Side-chain changes in a nanobody designed against an OmpR family response regulator

The starting design is a 126-residue nanobody modelled against a DNA-binding response regulator of the OmpR family from Alphaproteobacteria. Every structure and binding outcome here is a prediction, and nothing has been measured.

Target sequence: MASNQRILLVEDDVLIGMMLADMFDALDLPEPAQATSNEEALALIAAEPLAGALVDINLGDEKGWPVADALAAKNIPFAFTSGGGDVIPPAHAHRKLITKPFRISDIEAALEEFGV

Starting nanobody: AVQLQASGGGFVQPGGSLRLSCAASGFTFGYRNMGWFRQAPGKEREFVSAINHKDGSTYYADSVKGRFTISRDNSKNTVYLQMNSLRAEDTATYYCARKKGFISTISVDEADYDVWGQGTQVTVSS

Residues are numbered sequentially along each chain, without an antibody numbering scheme. In the binder's CDR1 loop, T28 and Y31 rest against the target's terminal V116, Y31 also reaches target Q5, I7, L29 and P30, and R32 forms a salt bridge with target E112. H53 and K54 of CDR2 join S104 of CDR3 around target D28. Also in CDR3, I103 touches target L27, and F102 lies among target L29, E108, L111, E112 and V116. Each variant is built on, and compared with, the best design so far, called the incumbent.

What does T28I/D114H do? Binder T28 leans on target V116, while binder D114, in CDR3, sits near the similarly charged target E112.

Result: The pair is predicted to boost binding and becomes the incumbent. I28 touches target A51 as well as V116, and H114 makes no lasting contact. Added hydrophobic contact and relief of charge repulsion are both plausible reasons, but their effects cannot be separated here.

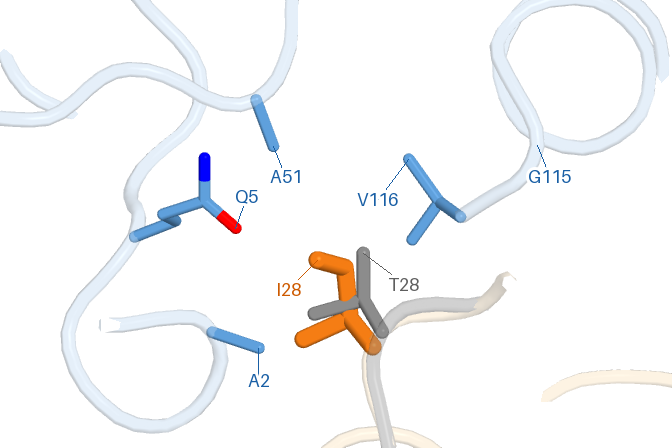
T28I near target Q5, A51 and V116, with the old side chain gray, the new one orange and target residues blue. Dashes in these pictures mark polar contacts in a single prediction; a bond that most other predictions lack is treated as absent in the text.

How does R32Y fare? The binder's arginine pairs with target E112 and hydrogen-bonds to the backbone of target V116.

Result: The modelled interface deteriorates sharply, and R32 stays. Tyrosine keeps the backbone bond and lies against V116, but the salt bridge disappears, and binder F102 loses touch with target E108 and E112. The positive charge probably helps hold this region together.

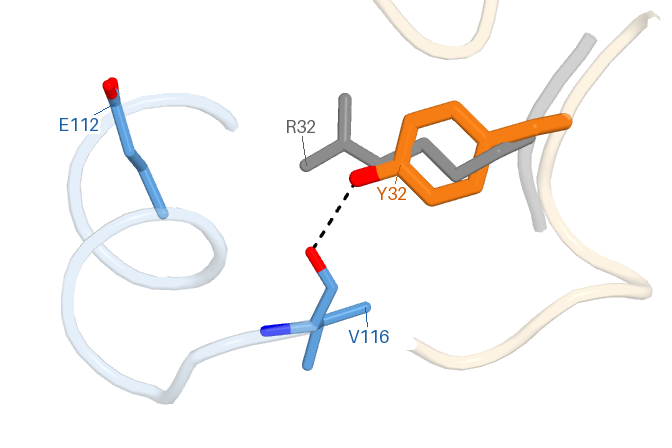
R32Y beside target E112 and V116.

What follows from F27L in CDR1, where the binder's phenylalanine only grazes target G115 and V116?

Result: The change is expected to hurt and is dropped. Leucine just brushes G115. Other binder residues gain contacts with target N4 and I7, while binder F102 loses target E112. The ring may support the shape of CDR1 more than it grips the target.

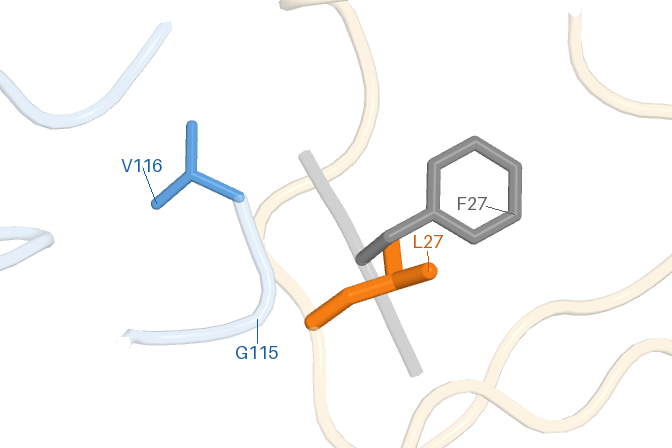
F27L with target G115 and V116.

And I28T/K54R? Binder I28 contacts target A51 and V116, and binder K54 forms a salt bridge with target D28.

Result: This variant is inferior by the score, so the incumbent stands. R54 bridges to both D25 and D28 of the target and bonds to the D25 backbone, while T28 gives up A51. Lost hydrophobic contact may outweigh the polar gains, or arginine may carry a cost of its own.

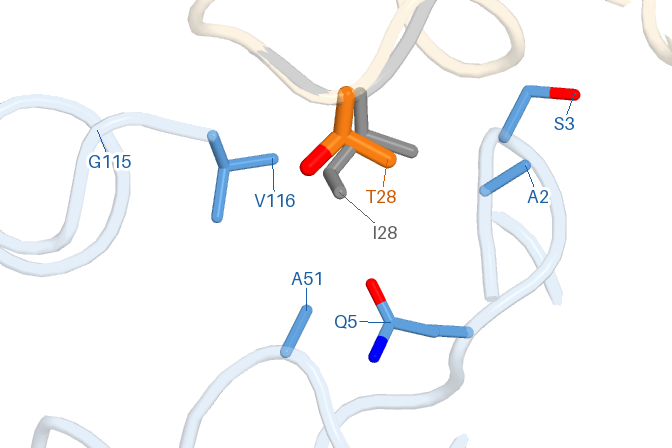
I28T with target Q5, A51 and V116.

What about N52T, at a CDR2 position with no consistent contact with the target?

Result: It is predicted to strengthen binding and is carried forward. T52 also stays off the target, but the backbone of binder G101 gains a hydrogen bond to target E112. The effect is presumably indirect, perhaps through the way the loops settle.

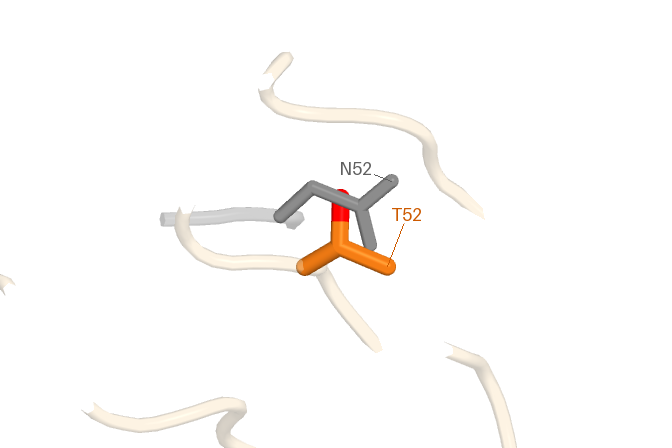
N52T, with no target residue near enough to be drawn.

How does the design respond to R98I? This CDR3 arginine makes only glancing contact with target E112 and V116.

Result: The change is predicted to diminish binding greatly, and R98 is kept. I98 has no stable contact with the target. The contacts do not explain so large an effect, though arginine may support CDR3 or supply useful charge near E112.

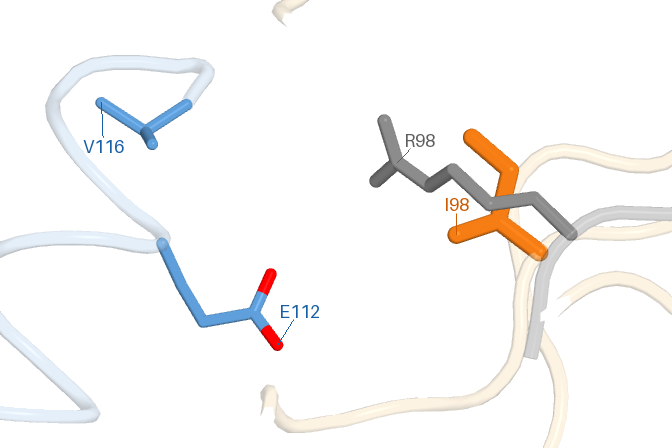
R98I with target E112 and V116.

What happens with F27Y? In the incumbent, binder F27 lightly brushes target M1, G115 and V116.

Result: Predicted binding is essentially unchanged, and F27 remains. Tyrosine still skims G115 and V116. Binder I28 and Y31 gain contact with target N4, while binder G101 loses its bond to target E112. Set beside the leucine variant, this suggests that an aromatic ring is what counts here.

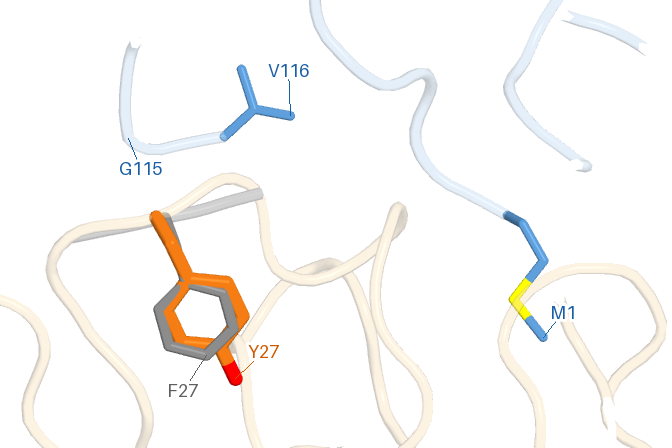
F27Y with target M1, G115 and V116.

Where does S104N lead? Binder S104 lies against target D28 and hydrogen-bonds to it through its own backbone.

Result: The variant is about level by the score and is not adopted. N104 keeps the same contacts, although binder Y31 loses its bond to the backbone of target Q5. A bond made by the main chain can plausibly tolerate a different side chain.

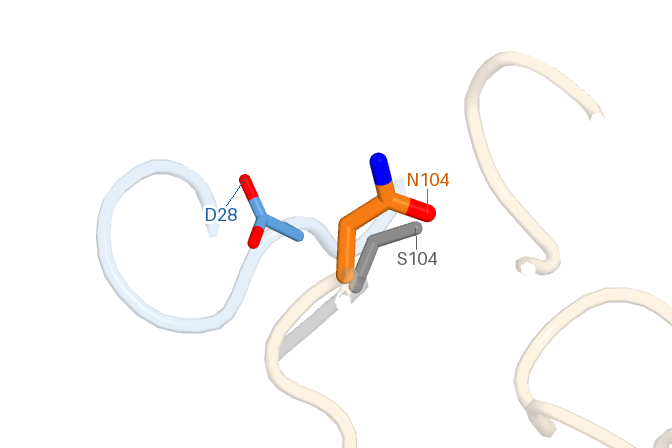
S104N beside target D28.

What does Y31W bring? Binder Y31 now rests on target L29, P30 and V116 and hydrogen-bonds to the backbone of target Q5.

Result: The modelled interface improves, making this the incumbent. W31 gives up the hydrogen bond but covers target I7 along with L29, P30 and V116, and binder I28 gains contact with Q5. On this hydrophobic patch, a broader ring seems to be worth more than the polar bond.

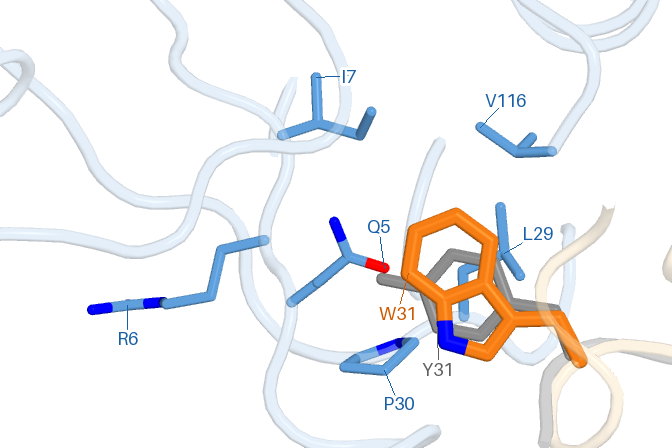
Y31W among target Q5, I7, L29, P30 and V116.

What of R32S/F102L? Binder R32 holds target E112 and the V116 backbone, and binder F102 nestles among target L29, E108, L111, E112 and V116.

Result: The pair is expected to hurt severely and is discarded. The nanobody can no longer be placed reliably on the target, so no new contacts can be described. Removing a salt bridge and a ring together probably leaves too little anchorage, though the share of each is unknown.

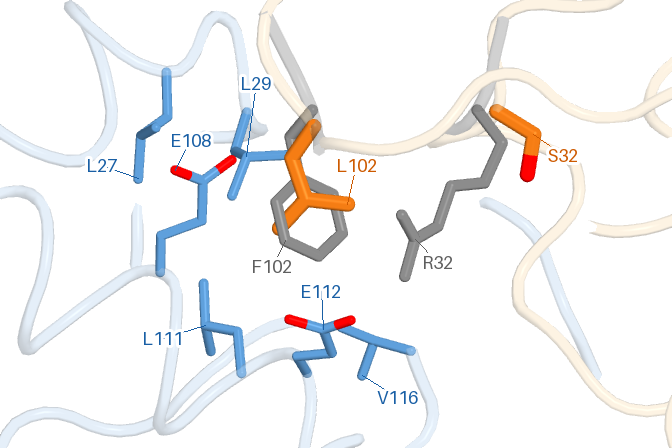
R32S/F102L with target L29, E108, L111, E112 and V116.

How does F102Y compare, given the same target surroundings for the binder's phenylalanine?

Result: The modelled interface holds about steady, and F102 is retained. Tyrosine touches the same residues and adds hydrogen bonds to the backbones of target L111, E112 and V116, while binder I28 loses target Q5. The new bonds may only repay the cost of taking a hydroxyl out of water.

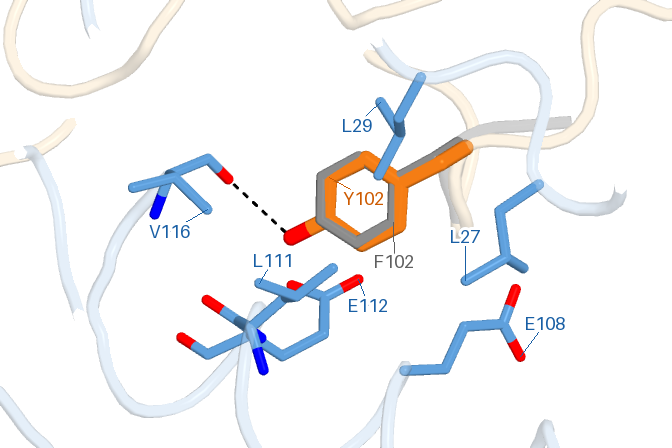
F102Y among target L29, E108, L111, E112 and V116.

What comes of I28T/S104D? Binder I28 touches target Q5 and V116, and binder S104 sits against target D28.

Result: Together they are predicted to weaken binding, and neither is kept. T28 retains only V116, while D104 preserves serine's contacts, including the backbone bond. Reduced packing at binder position 28, an acid placed beside target D28, or both could be responsible.

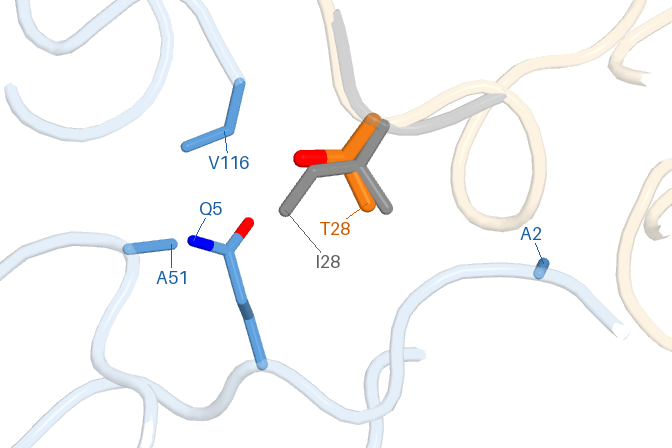
I28T near target A2, Q5, A51 and V116.

What is the effect of F102M, which replaces the binder ring lying between target L29 and the stretch from E108 to V116?

Result: Methionine is inferior by the score, so phenylalanine stays. M102 keeps target L29, E108, L111 and E112 and adds a bond from its backbone to E108, but misses V116. Binder I28 also loses target Q5. A flexible chain probably fills this space less well than a flat ring.

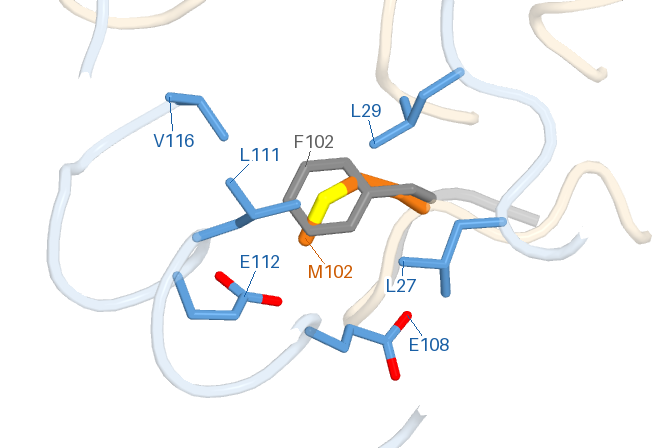
F102M with target L29, E108, L111, E112 and V116.

How about R32L/H114N? Binder R32 engages target E112 and V116, whereas binder H114 scarcely reaches E112.

Result: The modelled interface deteriorates greatly, leaving the incumbent in place. L32 merely grazes V116, N114 makes no regular contact, and binder I28 loses target Q5. The missing salt bridge is the likeliest cause in view of R32Y, although H114N may contribute.

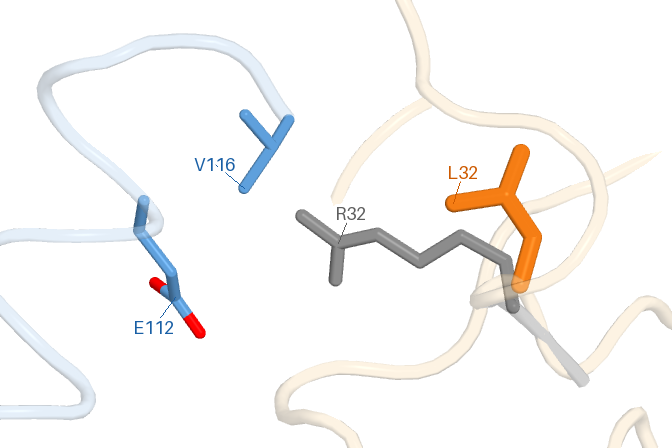
R32L beside target E112 and V116.

What does I28Y do, where the binder's isoleucine meets target Q5 and V116?

Result: It is predicted to diminish binding, and I28 remains. Tyrosine touches target Q5, A51 and V116 and hydrogen-bonds to Q5. These added contacts do not account for the outcome, though the bulky ring may be awkward to accommodate.

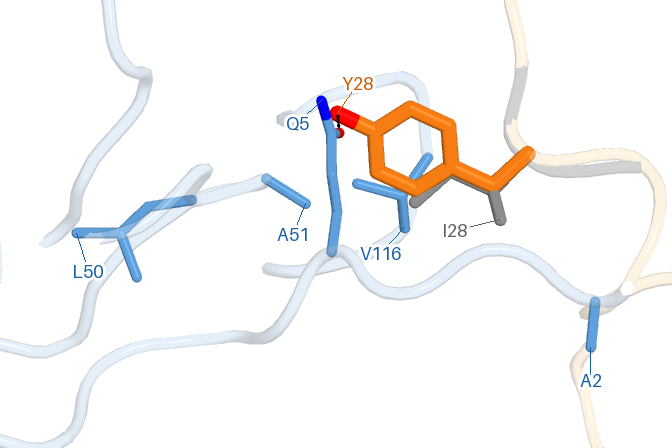
I28Y near target Q5, L50, A51 and V116.

And F102V? The binder's ring here spans target L29, E108, L111, E112 and V116.

Result: Valine is far inferior by the score and is rejected. It touches only target L27 and L29. Binder G101 loses its bond to target E112, and binder I28 loses target Q5. Valine appears too short to reach the helix that carries E108 to E112.

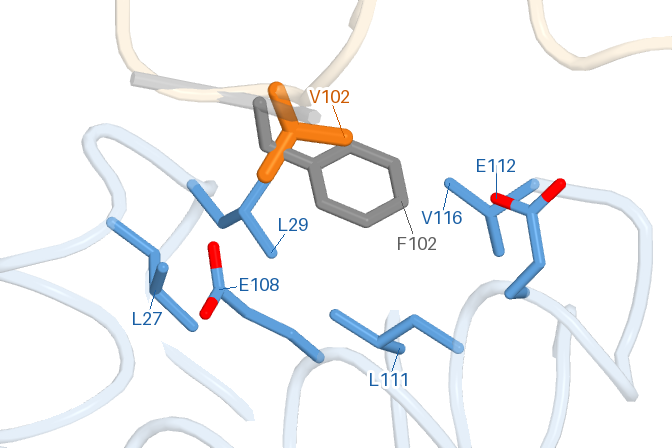
F102V with target L27, L29, E108, L111, E112 and V116.

How does W31V turn out? Binder W31 covers target I7, L29, P30 and V116.

Result: The change is expected to hurt, so tryptophan stays. V31 keeps only L29 and P30, and binder I28 loses target Q5. The order of tryptophan, tyrosine and then valine suggests that this patch rewards a broad side chain.

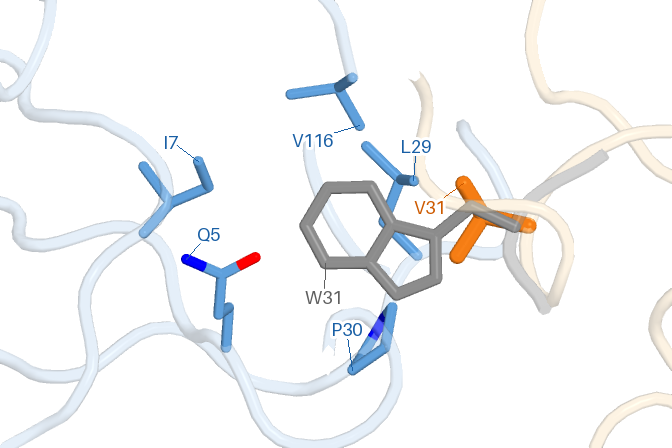
W31V among target Q5, I7, L29, P30 and V116.

What happens with H53K in CDR2, where the binder's histidine rests against target D28?

Result: Lysine is predicted to weaken binding, and H53 is retained. K53 still touches D28 and bonds to the backbones of target L27 and D28, but forms no salt bridge, and binder F102 loses target E108. The new bonds may come at the price of a shift in how CDR3 sits.

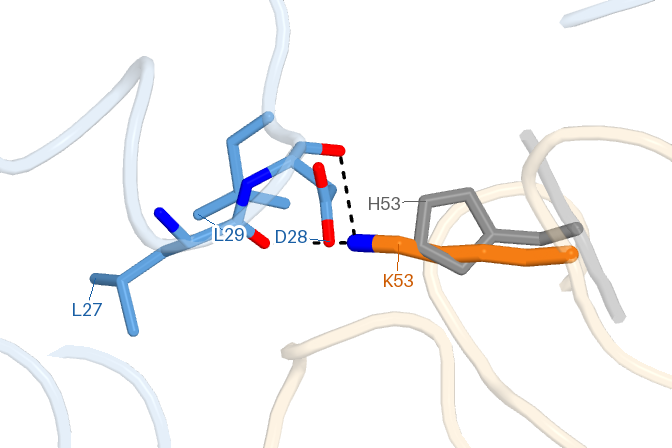
H53K beside target L27, D28 and L29.

The best design overall carries T28I/Y31W/N52T/D114H. It is far superior to the start by the score, and its interface is predicted with confidence.

Final nanobody: AVQLQASGGGFVQPGGSLRLSCAASGFIFGWRNMGWFRQAPGKEREFVSAITHKDGSTYYADSVKGRFTISRDNSKNTVYLQMNSLRAEDTATYYCARKKGFISTISVDEADYHVWGQGTQVTVSS

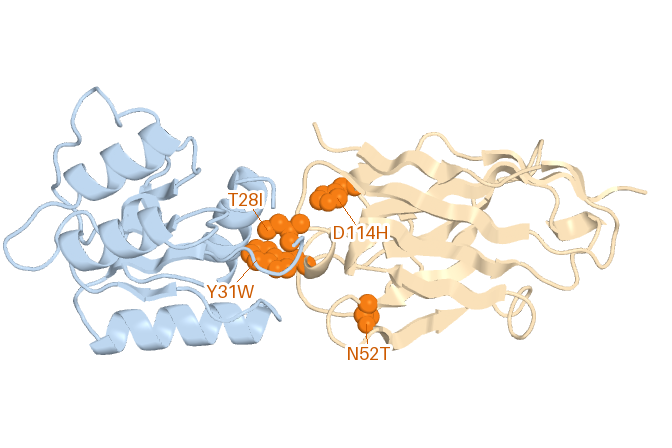
The whole final complex, with the target pale blue, the binder pale orange and the side chains that differ from the start as orange spheres.

The predictions favor a binder that sets aromatic rings on the hydrophobic surface around target L29 and V116 and pairs positive charges with the neighboring acids. Tryptophan does best of the residues tried at binder position 31, and either phenylalanine or tyrosine suits position 102. Arginine at binder position 32 pairs with target E112, while binder H53, K54 and the backbone at position 104 surround target D28.

Around that core, the predictions favor an aromatic residue at binder position 27, threonine at 52 and arginine at 98, even though these make little or no contact with the target. Isoleucine at 28 and histidine at 114 are favored as a pair. The predictions argue against smaller aliphatic side chains at 31 or 102, removal of the arginine at 32 or 98, tyrosine at 28 and lysine at 53. An extra hydrogen bond is not by itself a reason to expect tighter binding.